Designing a nanobody against a bacterial ABC transporter

The target comes from a bacterial ABC transporter and may be a single domain of it.

Target sequence: MQYQLVLQVPADSLEGFDALLEFEDRLISELAGAGDVDGHDFGSGEINFFIITANPNLAFERCVDLLSHVGLLHHVVAAYRSLNSDEYSVVWPKTFHGEFNVA

Starting nanobody: QVQLQESGGGLVQAGGSLRLSCAASGNTSSITAMGWYRQAPGKEREFVAGIYGDATLYADSVKGRFTISRDNAKNTVYLQMNSLKPEDTAVYYCAALASGELEIYWGQGTQVTVSS

All structures and binding effects here are computational predictions, not experimental measurements. Numbering is sequential along each chain.

The starting binder surrounds the target's helical Phe17 with Ala33 of CDR1, Tyr52 of CDR2, and Ala95, Leu97 and Ile104 of CDR3. Its Thr32, Ala33 and Tyr52 rest against the target's Phe42, on a strand. Framework Tyr37 hydrogen-bonds to target Asp18, and the binder's Leu102 lies against target Glu24. Each candidate is made from, and compared with, the best design so far, called the parent.

1. What does A33V in CDR1 do? Prediction: It is predicted to weaken binding, and the candidate cannot be placed reliably. The binder's Ala33 fits against target Phe17 and Phe42, which may leave no room for a branched side chain.

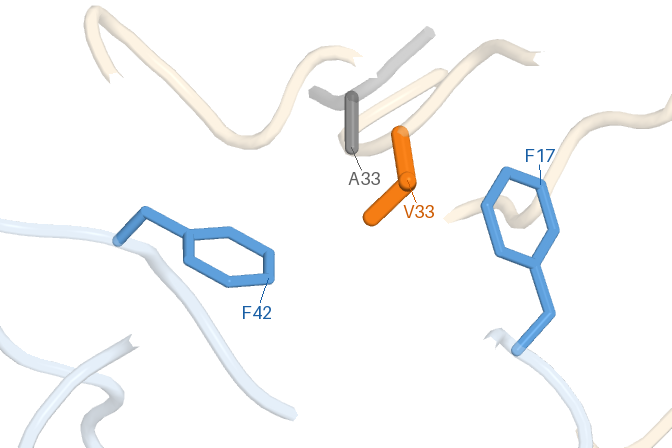
A33V beside target Phe17 and Phe42, with the old side chain gray, the new one orange and target residues blue. Each close-up shows one of several predicted models, with close polar atoms joined by dashes; the text follows the consensus of the predictions, so the two can differ.

2. How does L102K in CDR3 fare? Prediction: Predicted binding is essentially unchanged, and the parent stays. Leucine rested against target Glu24, while lysine only grazes Leu21, Glu24 and Ile28. A positive charge could suit this acidic helix, but no salt bridge forms.

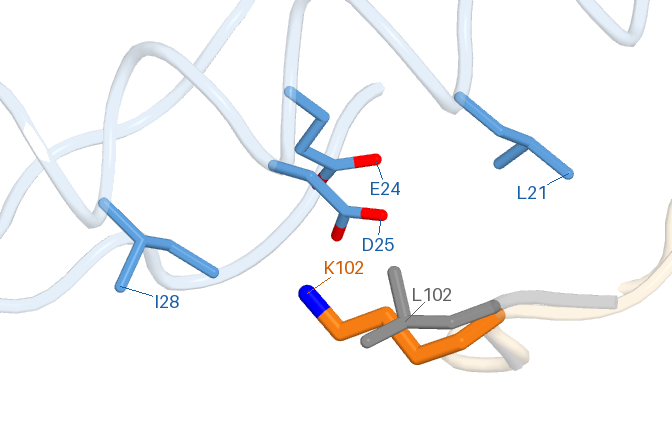
L102K with target Leu21, Glu24, Asp25 and Ile28.

3. What follows from L97V/I104H in CDR3? Prediction: Predicted binding is reduced, so the pair is dropped. The shorter Val97 loses target Leu20. His104 keeps isoleucine's contacts and hydrogen-bonds to target Asp18, while the binder's Tyr37 loses its bond to that side chain. New bonds to target His40 apparently cannot offset a less hydrophobic cover over the helix.

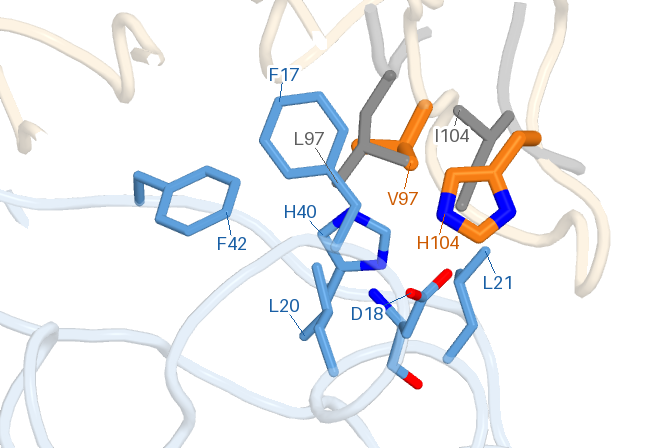
L97V/I104H with target Phe17, Asp18, Leu20 and Leu21.

4. What is the effect of T56P/L57I in CDR2? Prediction: The pair is predicted to strengthen binding and becomes the parent. Leu57 met only target Asp12, whereas Ile57 also reaches Ala11 and Glu15. The binder's Tyr52 gains target Ala11, Ile47 and a bond to the Leu14 backbone, though its Asp54 loses a bond to target Ser44. Position 56 makes no lasting contact either way; proline may stiffen the loop, but its share is unknown.

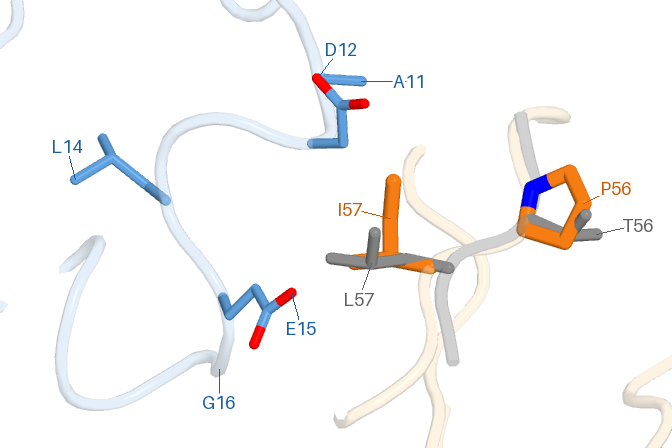
T56P/L57I with target Ala11, Asp12, Leu14 and Glu15.

5. How does G35K/G53I, spanning CDR1 and CDR2, compare? Prediction: Predicted binding is sharply reduced, with no dependable pose, and the parent is kept. The binder's Gly35 and Gly53 lightly brushed target Phe17 and Phe42, respectively. Either bulky replacement could crowd a ring, and lysine may also bury a charge.

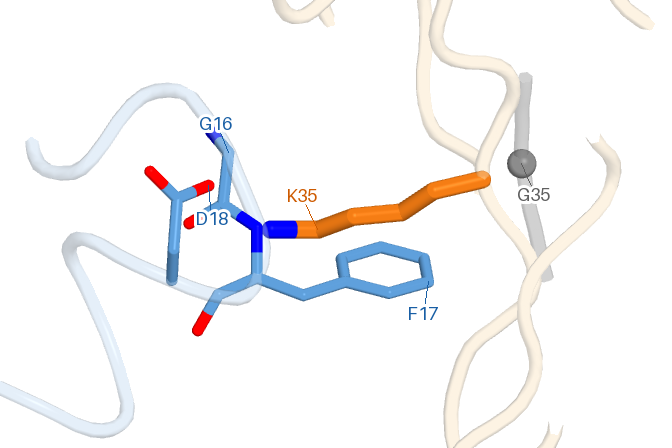
G35K laid onto the parent's pose, with target Gly16, Phe17 and Asp18.

6. What comes of T32G/S99D, in CDR1 and CDR3? Prediction: Predicted binding stays about level, so the parent remains. Gly32 gives up most of threonine's contact with target Phe42. Ser99 had no stable partner, but Asp99 meets target Asp41, and the neighboring binder backbone bonds to target His40. Gains and losses may cancel.

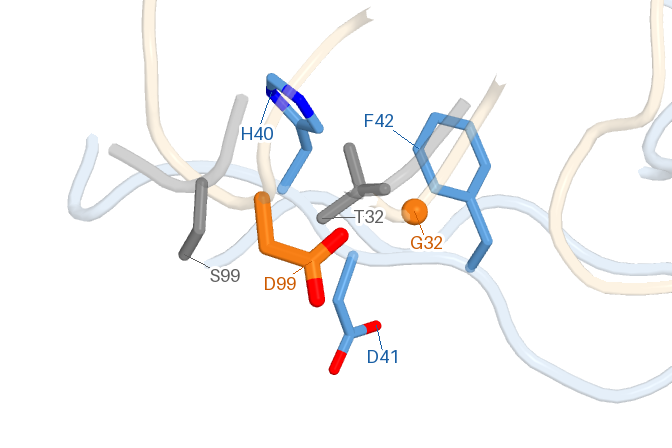
T32G/S99D with target His40, Asp41 and Phe42.

7. What does G35V/L102R, in CDR1 and CDR3, do? Prediction: It is predicted to strengthen binding greatly and becomes the parent. Val35 presses against target Phe17, which glycine only skimmed. Arg102 turns leucine's faint contacts into packing against target Leu21 and salt bridges with Glu24 and Asp25. Its broad charged tip may span the two acids better than lysine's did. The binder's Asp60 also no longer lies close to the like-charged target Glu15, while its Leu97 loses target Leu21. Neither replacement can be credited alone.

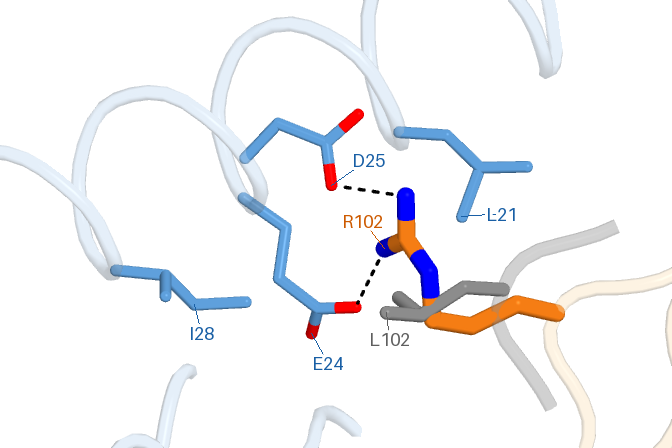
L102R with target Leu21, Glu24, Asp25 and Ile28.

8. How does G53D/R102S, in CDR2 and CDR3, fare? Prediction: Predicted binding is reduced, and the parent stands. Asp53 makes fuller contact than glycine, meeting target Phe42 and Gly43, but Ser102 is short and neutral and forfeits the salt bridges to Glu24 and Asp25. That loss is a plausible cause, although adding an acid against an acidic target could contribute.

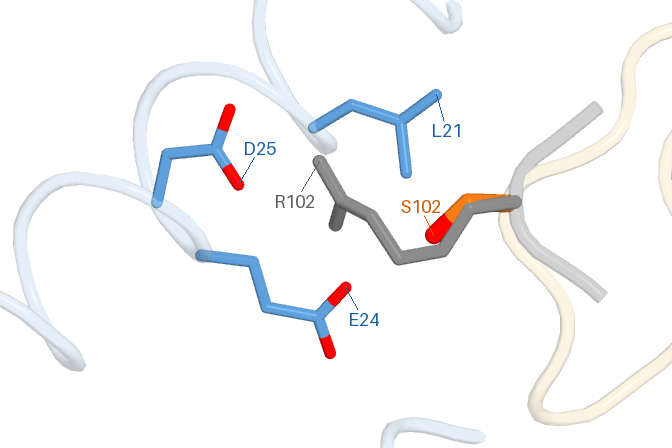
R102S with target Leu21, Glu24 and Asp25.

9. What happens with Y52F/L97Y, in CDR2 and CDR3? Prediction: This candidate is predicted to weaken binding substantially and is set aside. Lacking tyrosine's hydroxyl, Phe52 loses the bonds to the backbone of target Leu14 and Gly16, along with the Ala11 and Ile47 contacts. Tyr97 adds target Leu21 and His40 to leucine's Phe17 contact, so a wider footprint does not guarantee a better score.

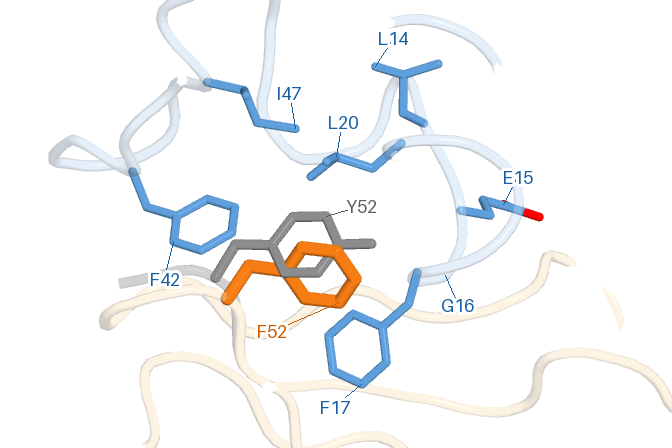
Y52F with target Leu14, Gly16, Phe17, Phe42 and Ile47.

10. What is the effect of A98N in CDR3? Prediction: Predicted binding is improved, and this candidate becomes the parent. Neither alanine nor asparagine steadily touches the target, so direct contacts do not explain it. Elsewhere, the binder's framework Arg45 gains a salt bridge to target Asp18, its Tyr37 meets target Gly16, and its Leu97 reaches target Phe42. Asparagine may alter how the loop settles.

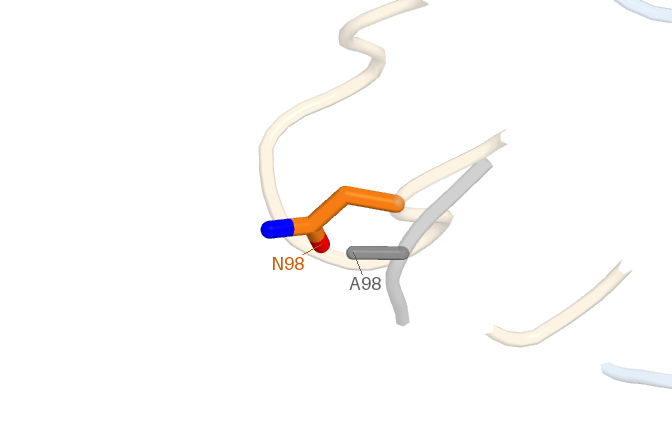
A98N, with no target residue near enough to be drawn.

11. How does A33S/A55M, in CDR1 and CDR2, compare? Prediction: The pair is predicted to weaken binding and is not kept. Ser33 retains alanine's contacts with target Phe17 and Phe42, and Met55 settles against target Gly45, which alanine hardly reached. The binder's Leu97 loses target Phe42. A hydroxyl may be poorly suited to the space beside two aromatic rings, though methionine could share the blame.

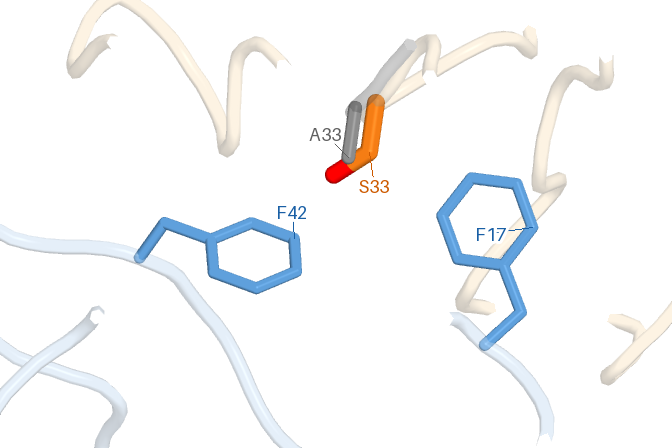
A33S with target Phe17 and Phe42.

12. What does S99D in CDR3 do alone? Prediction: Predicted binding is greatly reduced, so serine stays. In this parent, Ser99 lies against target His40 and hydrogen-bonds to it. Asp99 instead meets target Asp41, where like charges may repel, and the binder's Arg45 loses its salt bridge, although new backbone bonds reach His40. The same replacement may have been tolerated in candidate 6 because serine then had no contact to lose, but T32G was also present.

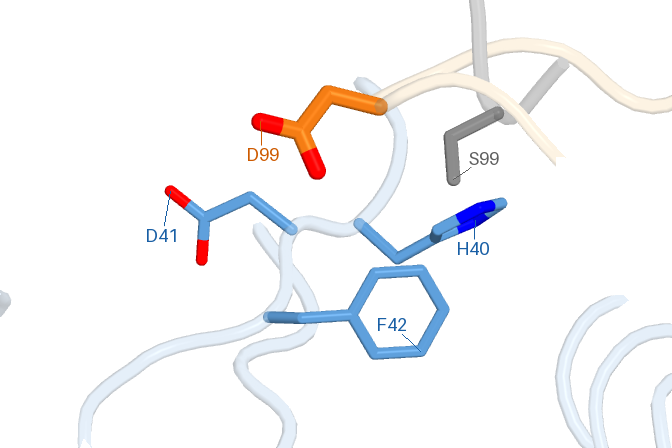
S99D with target His40, Asp41 and Phe42.

13. What follows from S99T/R102L in CDR3? Prediction: A large drop in binding is predicted, and the parent is retained. Thr99 keeps a hydroxyl yet fails to hold target His40, perhaps because of its branching. Leu102 cannot form salt bridges and only brushes target Leu21. Two polar attachments vanish together, so their separate costs are unknown.

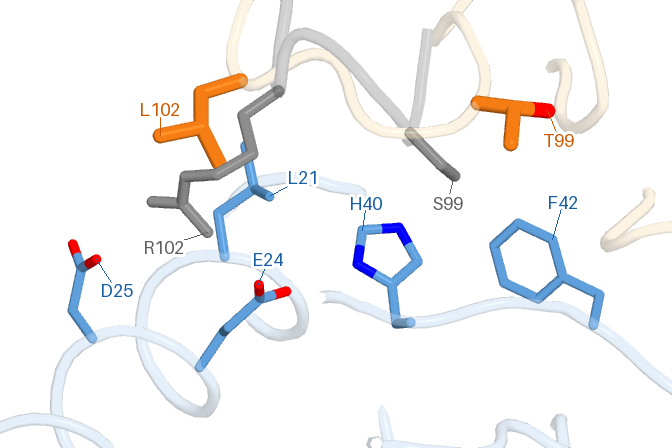
S99T/R102L with target Leu21, Glu24, Asp25 and His40.

14. How does V35R in CDR1 fare? Prediction: It is predicted to weaken binding severely, with no trustworthy pose, so valine remains. Val35 offers target Phe17 a compact nonpolar surface. Arginine, like the earlier lysine, is probably too long and too charged for this spot.

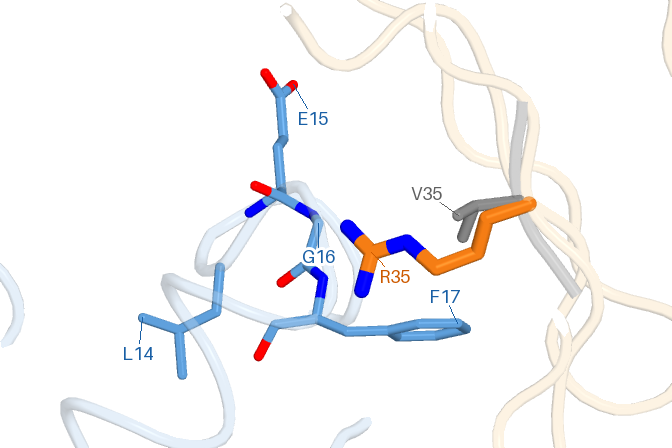
V35R laid onto the parent's pose, with target Glu15, Gly16 and Phe17.

15. What comes of Y52F/L97I, in CDR2 and CDR3? Prediction: Predicted binding falls steeply, and the parent is unchanged. Ile97 keeps target Phe17 and Phe42 and adds Leu21, but the binder's Ser99 loses target His40. Phe52 preserves most of tyrosine's packing and again loses the bonds to the target's Leu14 and Gly16 backbone. The missing hydroxyl is shared with candidate 9 and is a likely cause, though both also change position 97.

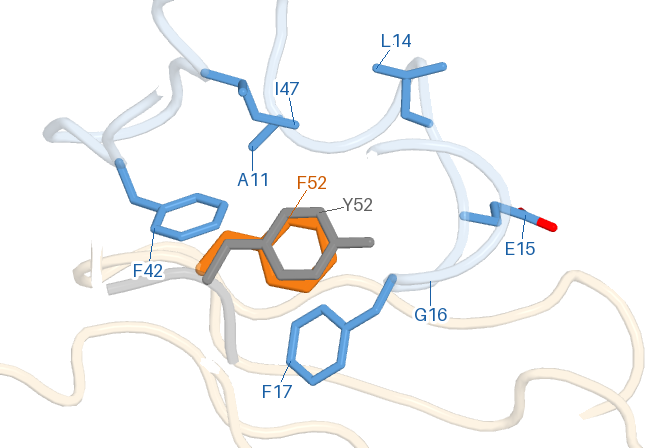
Y52F with target Ala11, Leu14, Gly16, Phe17, Phe42 and Ile47.

16. What does Y52E/Y58E in CDR2 do? Prediction: The pair is predicted to weaken binding markedly, yields no reliable pose and is discarded. Glu52 puts a charge where tyrosine's ring met target Phe17, Phe42 and Ile47. The binder's Tyr58 only grazed target Glu15, which a glutamate might repel.

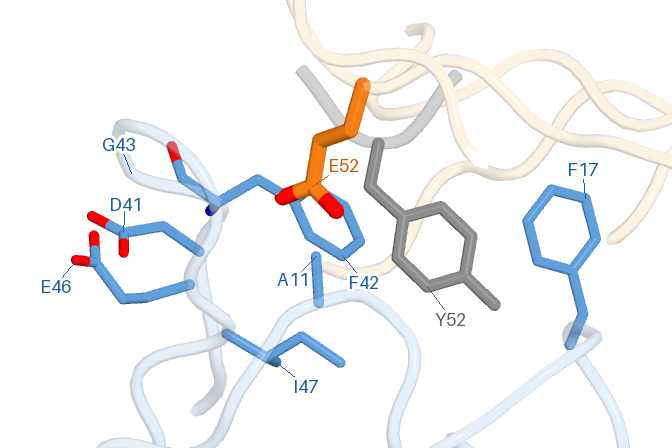
Y52E laid onto the parent's pose, with target Ala11, Phe17, Phe42 and Ile47.

17. How does I57K/R102S, in CDR2 and CDR3, compare? Prediction: Predicted binding is much reduced and the placement is uncertain, so the parent stays. Lys57 replaces a compact group that fitted against target Ala11 and Asp12, and Ser102 removes the charge that paired with Glu24 and Asp25. Disturbing both ends of the site may be too much, even with an acid near the lysine.

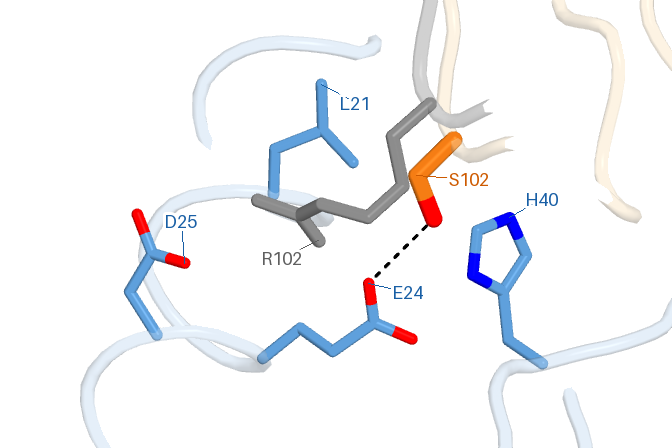
R102S with target Leu21, Glu24, Asp25 and His40.

The best design overall is candidate 10, carrying G35V/T56P/L57I/A98N/L102R. Its predicted binding is greatly improved over the start, and its interface is modelled with confidence.

Final nanobody: QVQLQESGGGLVQAGGSLRLSCAASGNTSSITAMVWYRQAPGKEREFVAGIYGDAPIYADSVKGRFTISRDNAKNTVYLQMNSLKPEDTAVYYCAALNSGEREIYWGQGTQVTVSS

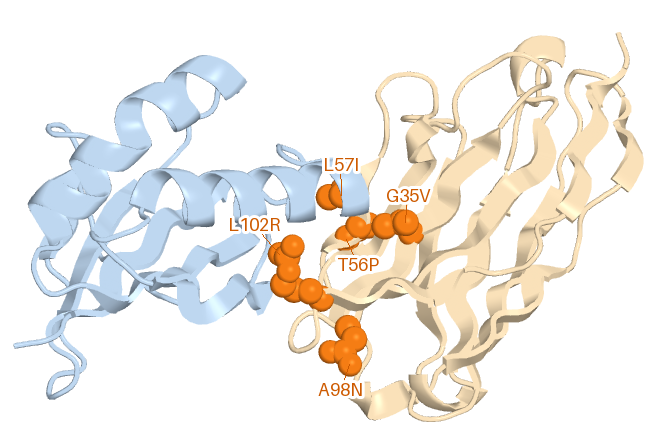
The final complex, with the target pale blue, the binder pale orange and side chains that differ from the start as orange spheres.

The predictions favor a snug hydrophobic enclosure for the target's Phe17 and Phe42. The binder supplies it with a small Ala33, a compact Val35, and Ala95, Leu97 and Ile104. At binder position 52 they favor tyrosine, whose ring meets both phenylalanines while its hydroxyl can bond to the target's loop backbone. Ile57 covers that loop at Ala11 and Asp12.

Around this core, the predictions favor specific polar partners: the binder's Arg102 for target Glu24 and Asp25, framework Arg45 for Asp18, Tyr37 for the Phe17 backbone, and Ser99 for His40. The binder's Pro56 and Asn98 may help indirectly. Much of this evidence comes from paired replacements, so individual contributions remain uncertain.

The predictions argue against extra bulk at binder position 33, long charged side chains at 35, and an acid at 99 when serine there holds target His40. They also disfavor every candidate that gives up Tyr52 or Arg102.